# Exploring a minibinder for a DksA/TraR zinc finger protein

The target was a zinc finger DksA/TraR C4-type domain-containing protein.

Target sequence: MTVAIHQTEAVADEPLELLRGMLAEQFALHTARLAELAVSEGLPDGGEDQHTLDVLATASRQAIRDAARALQRMAEGTYGLCENCHQSIPLGRLRAMPDARYCTRCRPHIGRRRWT

Starting minibinder sequence: SRRKALEAVFESAEILLEPLGAKEEAEEVEEEEERGDPESIMKAARILERVLEKISGKEELKEPFRIVIRLFRQAAQ

A model of the two together, with the target as the first chain:
């Protein structure tokens, strides 16, 4: 029995448990990185300037939110469903991007208007 | 700075609490952030410990909570 034909619900325990571990690690990494960026504030010349540090901190905050959202969706039983079309996100995409919110078809690569 | 690092840990705690509907706990943590002294940091850690013990069936969130609690304890000493 491979990945379930319809919505996958822990059919392959190893992929789900692996993805959970990756998300927890991403959360830990970015939380620690955010703390490291805060310590780097005020470095002398030759280090990162304040604007660059703010941009990186904003990116780390977003990564923390995305990882937390994915873990919450695992707890709710909705992890792996595209937030736009509600179809399963391919496992290969989840392995590459465990915090993915959209399937490949729904992920816009161009300026996309709203979708429902 | 120590203050900026502490703010990051508090922000991580608030991110974890928000989707659980733990609004009272999130407000308590936010109040402790304003002081930022070691006693207030330890109170924030204890708030998260209470929430962690209440998490039922949400094993995926437990490790992130433990990480933030550890960071609070390190920041307090």

All structures and changes in binding described here were computed, not measured in the lab.

## V68R

V68R lowered predicted affinity. In the starting design, V68 on the binder's helix 4 rested against target F27, while the arginine version could not be placed reliably on the target. A long, charged side chain was probably a poor substitute for a compact hydrophobe beside that aromatic ring.

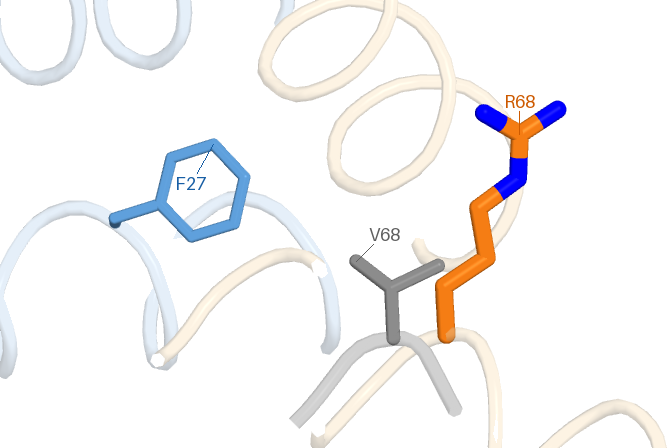
V68R is overlaid on the earlier pose near target F27, with the old side chain in gray, the new one in orange and target residues in blue. Throughout, dashed lines are the polar contacts of just the one model drawn; the description keeps to bonds found in a majority of the models.

## K4R

K4R left predicted affinity about the same. K4, near the start of the binder's helix 1, only grazed target E41, whereas arginine formed a salt bridge with it and also touched target A38. A charge pair at the edge of the interface may be worth little, because water competes for both partners. The starting design remained the incumbent.

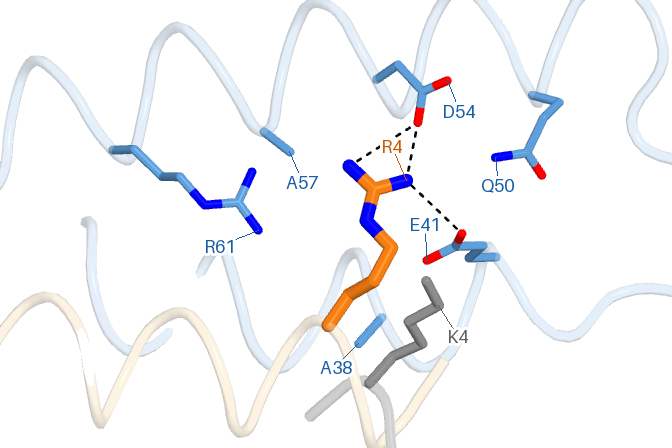
K4R is shown with nearby target residues, including A38 and E41.

## P19A + L71V

The calculation was essentially indifferent to P19A + L71V. In binder helix 1, P19 had leaned on target Q72, and alanine merely brushed Q72 and A75. In helix 4, shortening L71 to valine exchanged a contact with target T31 for one with A35. Binder L61 also lost touch with target Q72. Either these changes mattered little or they offset each other, and neither replacement was kept.

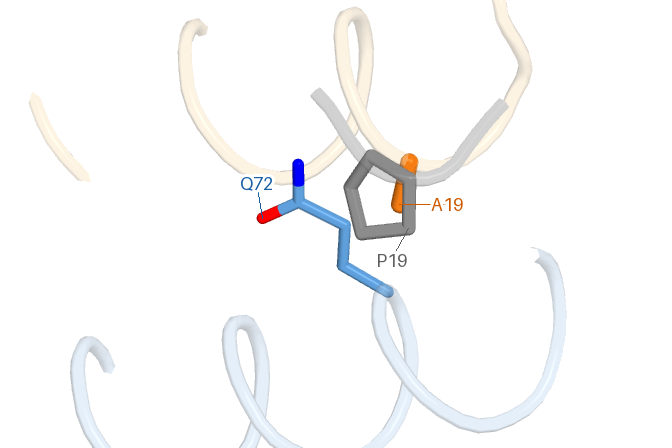
P19A is shown near target Q72, with the old binder overlaid on the new pose.

## A5L

A5L was computed to be neutral and was not retained. Both alanine and leucine at this helix 1 position lay against target A35. The larger side chain found no new partner, which may explain why the extra hydrophobic surface brought no benefit.

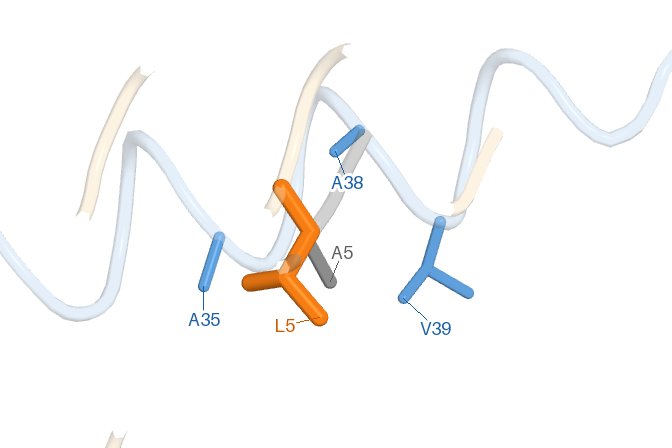
A5L is shown beside target A35, A38 and V39.

## E11K

E11K was disfavored by the calculation. E11 in binder helix 1 had formed salt bridges with target R61 and R65, and the lysine design had no dependable docking arrangement. Reversing the charge likely turned attraction to those arginines into repulsion.

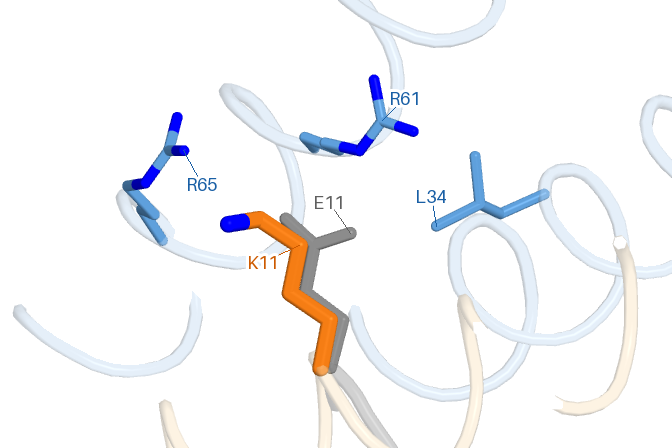
E11K is overlaid on the earlier pose near target L34, R61 and R65.

## E60W

E60W gave a poorer predicted binder. E60 in helix 4 had nestled among target R20, L71, M74 and A75, making a salt bridge with R20. With tryptophan, the binding geometry became uncertain. The replacement removed a charge and introduced a bulky ring system that may not have fitted among those neighbors.

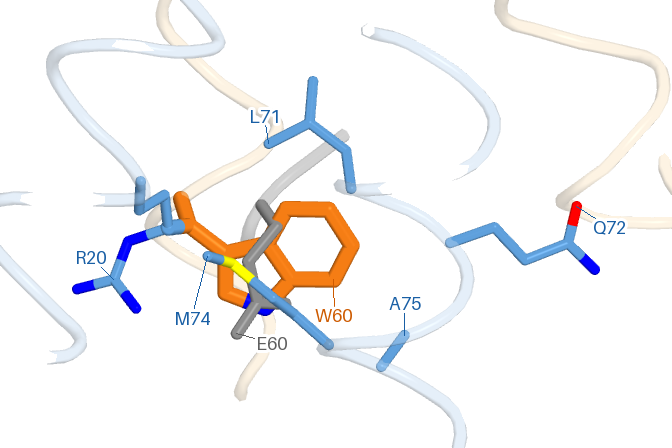
E60W is shown with target R20, L71, Q72, M74 and A75.

## K4F + I67M

K4F + I67M underperformed in silico. Binder K4 had made only glancing contact with target E41, while I67 in helix 4 sat against target A28. The new design yielded no trustworthy pose. Losing a positive charge near E41 or putting flexible methionine against A28 could each have contributed, but their effects could not be separated.

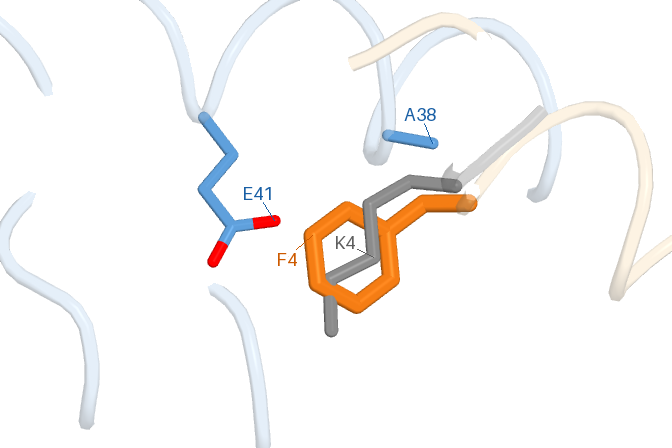
K4F is shown near target A38 and E41.

## S12A + P19F

With S12A + P19F, predicted affinity rose, and this design became the incumbent. Both positions lay in binder helix 1. S12 had only skimmed target F27, T31 and I64, whereas alanine settled against F27. Phenylalanine extended the reach of position 19 from target Q72 alone to A68, R69 and Q72.

Alanine favors helices and suits a nonpolar neighbor, and an aromatic ring can cover both a small methyl group and the carbon stems of longer polar side chains. Removing proline may also have steadied the helix. Either replacement, or both, could have supplied the gain.

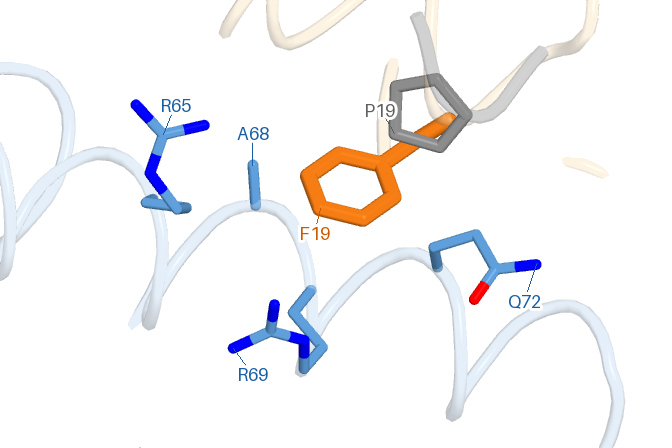
P19F is shown with target R65, A68, R69 and Q72.

## E11R + I15V

Predicted affinity fell sharply with E11R + I15V. In the incumbent's helix 1, E11 paired with target R61 and R65, and I15 lay against R65. No reliable complex emerged after the replacements. As with E11K, a positive side chain at position 11 probably clashed electrostatically with the arginines, though shortening I15 may also have loosened the fit.

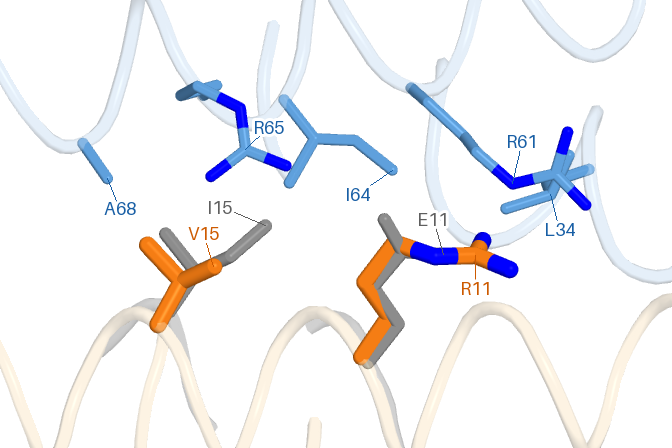
E11R and I15V are overlaid on the earlier pose near target R61, I64 and R65.

## L16M + P64V

L16M + P64V was computed to be strongly unfavorable. Binder L16 and P64 had approached target F27 from helices 1 and 4, respectively, and the altered design could not be docked with confidence. Both new residues were still nonpolar, suggesting that shape or backbone geometry mattered around this ring. Which replacement did the damage remained unclear.

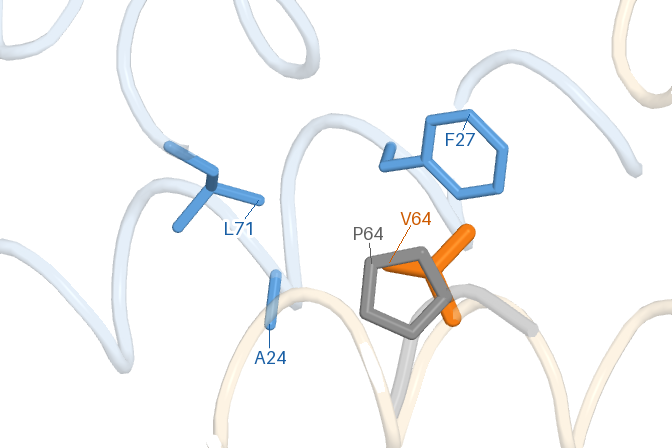
P64V is overlaid on the earlier pose near target A24, F27 and L71.

## L16I + E18D

The calculation heavily disfavored L16I + E18D, despite the conservative chemistry. Binder L16 had contacted target F27, and E18 had just reached target R65. The new pose was too uncertain to interpret. Isoleucine branches closer to the backbone than leucine, aspartate is shorter than glutamate, and both are less favorable in helices, so either could have disturbed helix 1.

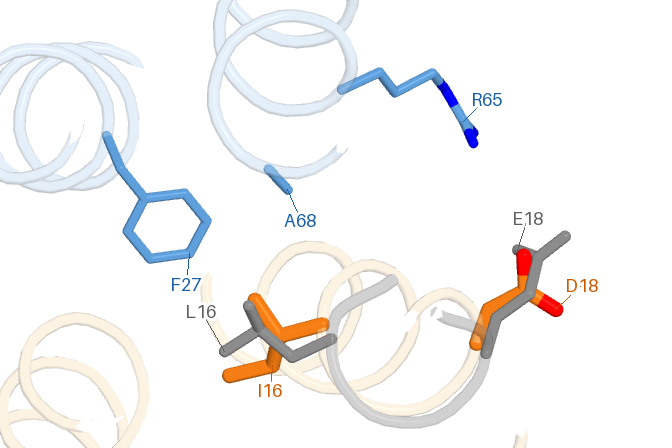
L16I and E18D are shown with target F27, R65 and A68.

## L61F

L61F produced a better predicted binder and became the incumbent. Phenylalanine in helix 4 kept the same partners as leucine, target L71 and Q72. Further contacts appeared elsewhere: binder A12 met target T31, and binder E63 and P64 met target A24. The broader side chain may have filled its space more fully and helped both helices settle onto the target.

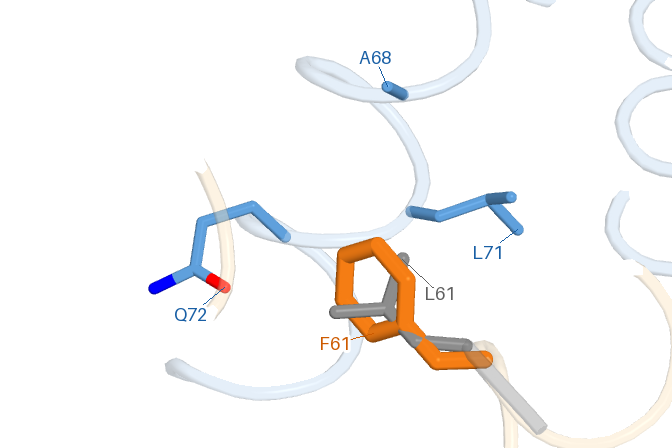
L61F is shown with target A68, L71 and Q72.

## I67L

I67L made no appreciable difference to predicted affinity, so the incumbent stood. Leucine preserved this helix 4 position's contact with target A28 and added one with F27, while binder E63 lost contact with target A24. The site appeared to accept either aliphatic shape.

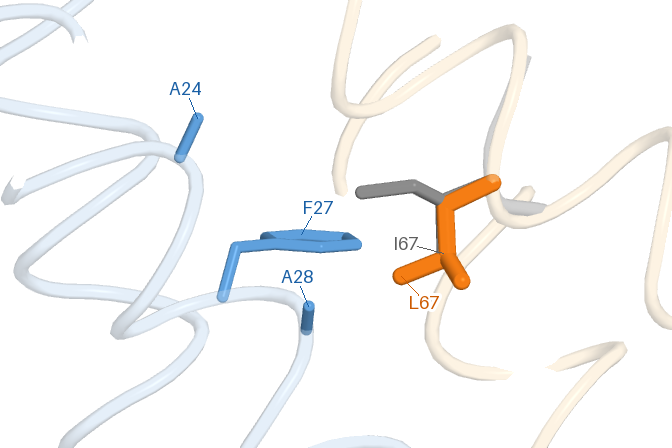
I67L is shown near target A24, F27 and A28.

## F19L

F19L gave a much poorer predicted binder. F19 had covered target A68, R69 and Q72, with a backbone hydrogen bond to Q72. Leucine still touched A68 and Q72, but lost R69 and the hydrogen bond.

Along helix 1, binder A8 and A12 lost contact with target A35 and T31, respectively, and binder K4 switched its salt bridge from target E41 to D54. Binder L71 gained contact with target T31. This single replacement suggested that the ring at position 19 helped seat the whole helix in a way leucine could not.

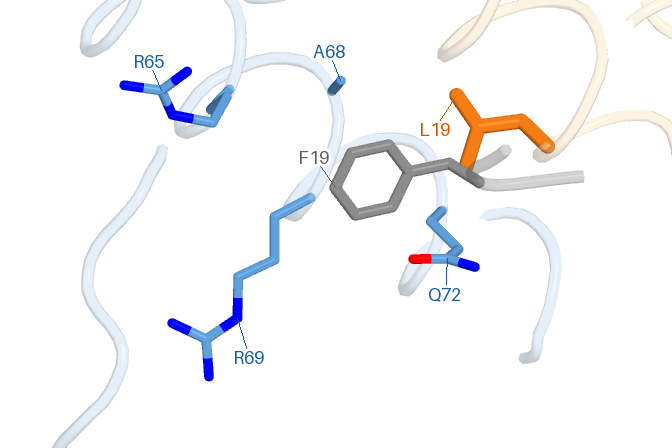
F19L is shown with target R65, A68, R69 and Q72.

## L71I

L71I markedly underperformed in silico. Binder L71 had only a faint contact with target T31; isoleucine instead met A35, and the binder shifted. Binder A5 gained target L37 and A38, and binder V9 gained target L34. Meanwhile, binder S1 lost its backbone hydrogen bond to target A38, and binder K4 lost both A38 and its salt bridge with E41.

The shifted arrangement may have fitted less well. However, valine had also reached A35 in the neutral P19A + L71V design, so neither that contact nor branching near the backbone explained the drop by itself.

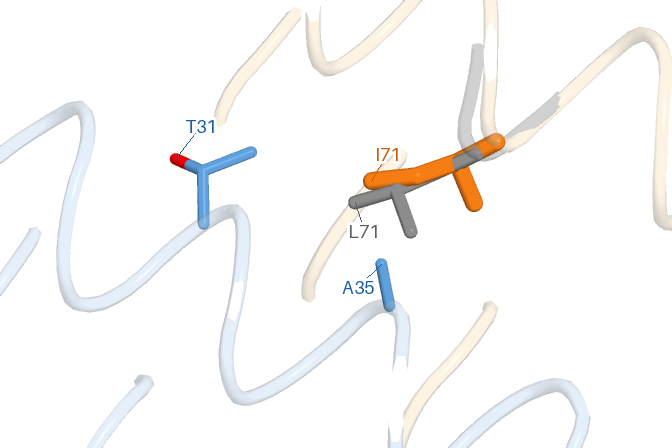
L71I is shown near target T31 and A35, with the old binder overlaid on the new pose.

## K58F

K58F was strongly disfavored by the calculation. K58, in the binder loop before helix 4, had rested on target A75, and the phenylalanine design had no well-defined placement. A rigid hydrophobe may have suited this loop less than flexible lysine, but the contacts alone did not account for so large a loss.

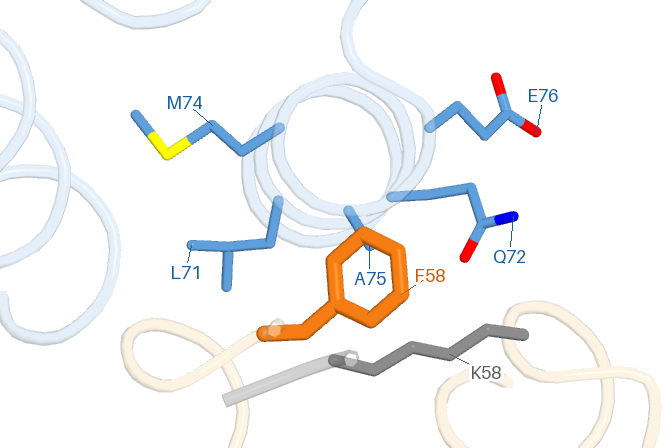
K58F is overlaid on the earlier pose near target M74, A75 and E76.

## L16N + E63K

Predicted affinity dropped steeply with L16N + E63K. Binder L16 and E63 had touched target F27 and A24, respectively, and no credible pose was found for their replacements. Asparagine put a polar amide at a hydrophobic contact, while lysine reversed a charge in helix 4. Every design that altered L16 had fared very poorly, which pointed to a preference for leucine, although each had included another replacement.

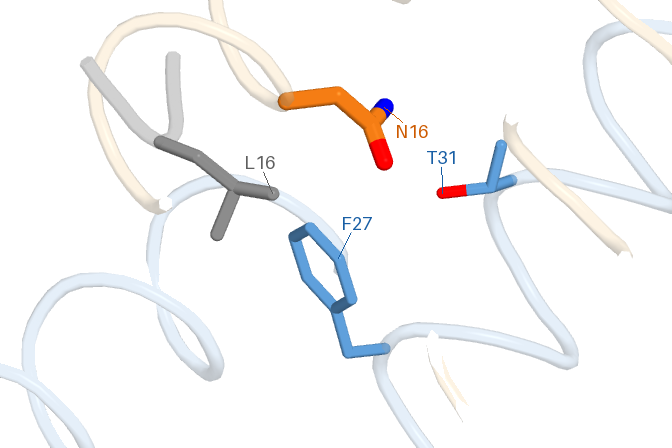
L16N is shown near target F27 and T31.

## E60P + F65L

E60P + F65L was computed to be highly favorable and became the incumbent. P60 retained glutamate's contacts with target R20, L71, M74 and A75, but gave up its salt bridge to R20, which paired with binder E63 instead. Binder F61 gained target A68, while binder K58 lost target A75. Neither phenylalanine nor leucine at binder position 65 touched the target consistently.

Proline is often comfortable at the start of a helix, and its compact ring may have suited the largely nonpolar patch while stiffening the beginning of helix 4. F65L could have helped indirectly through the binder's own packing, so the credit belonged to the pair. Since glutamate proved dispensable here, bulk seemed a likelier explanation than lost charge for the earlier E60W result.

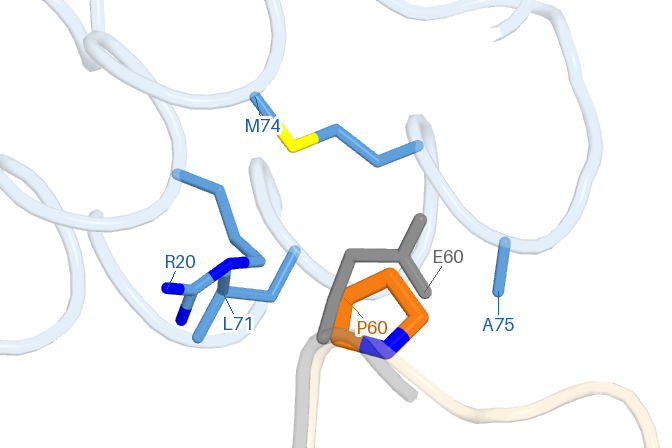
E60P is shown with target R20, L71, M74 and A75.

## A8P

A8P left predicted affinity roughly unchanged and was not adopted. Proline kept alanine's contacts with target L34 and A35, although binder A5 lost contact with A35. Proline usually disrupts the interior of a helix, and the contacts did not reveal why helix 1 tolerated it here.

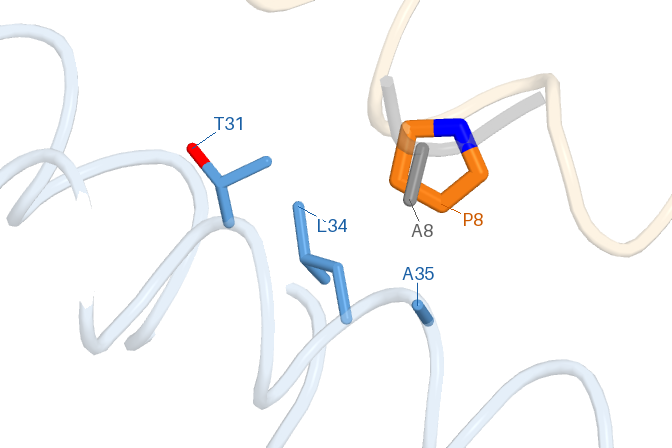
A8P is shown near target T31, L34 and A35.

## The final design and what the target favors

The best design carried S12A + P19F + E60P + L61F + F65L. It was a far better predicted binder than the starting design, with a confidently modelled interface.

Final minibinder sequence: SRRKALEAVFEAAEILLEFLGAKEEAEEVEEEEERGDPESIMKAARILERVLEKISGKEPFKEPLRIVIRLFRQAAQ

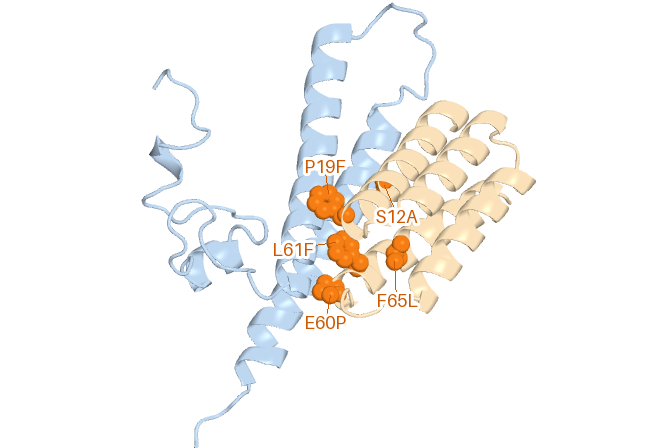
The final complex is shown with the target in pale blue, the binder in pale orange and side chains that differ from the start as orange spheres.

The predictions favored a close nonpolar fit around target F27, supplied by binder A12, L16, P64 and V68. Arginine at position 68 was disfavored, and even conservative replacements of L16 appeared risky, though these were tested only in pairs. Nearby, binder position 67 accepted isoleucine or leucine against target A28.

Around target A68 and Q72, the calculation favored aromatic rings at binder positions 19 and 61, with phenylalanine outperforming leucine at each. The adjoining patch of target R20, L71, M74 and A75 was best served by compact P60, in combination with L65 in the binder, and poorly served by tryptophan.

The favored designs also faced the target's arginines with acidic side chains. In the final model, binder E11 paired with target R61, E18 with R65 and E63 with R20, while binder I15 lay against target I64 and R65. The evidence was clearest at position 11, where both designs bearing a positive charge lost predicted affinity.

Binder positions 4, 5 and 8 allowed some variation without a predicted gain. A light contact did not guarantee such freedom, however, and the predictions argued strongly against both K58F and L71I in the binder.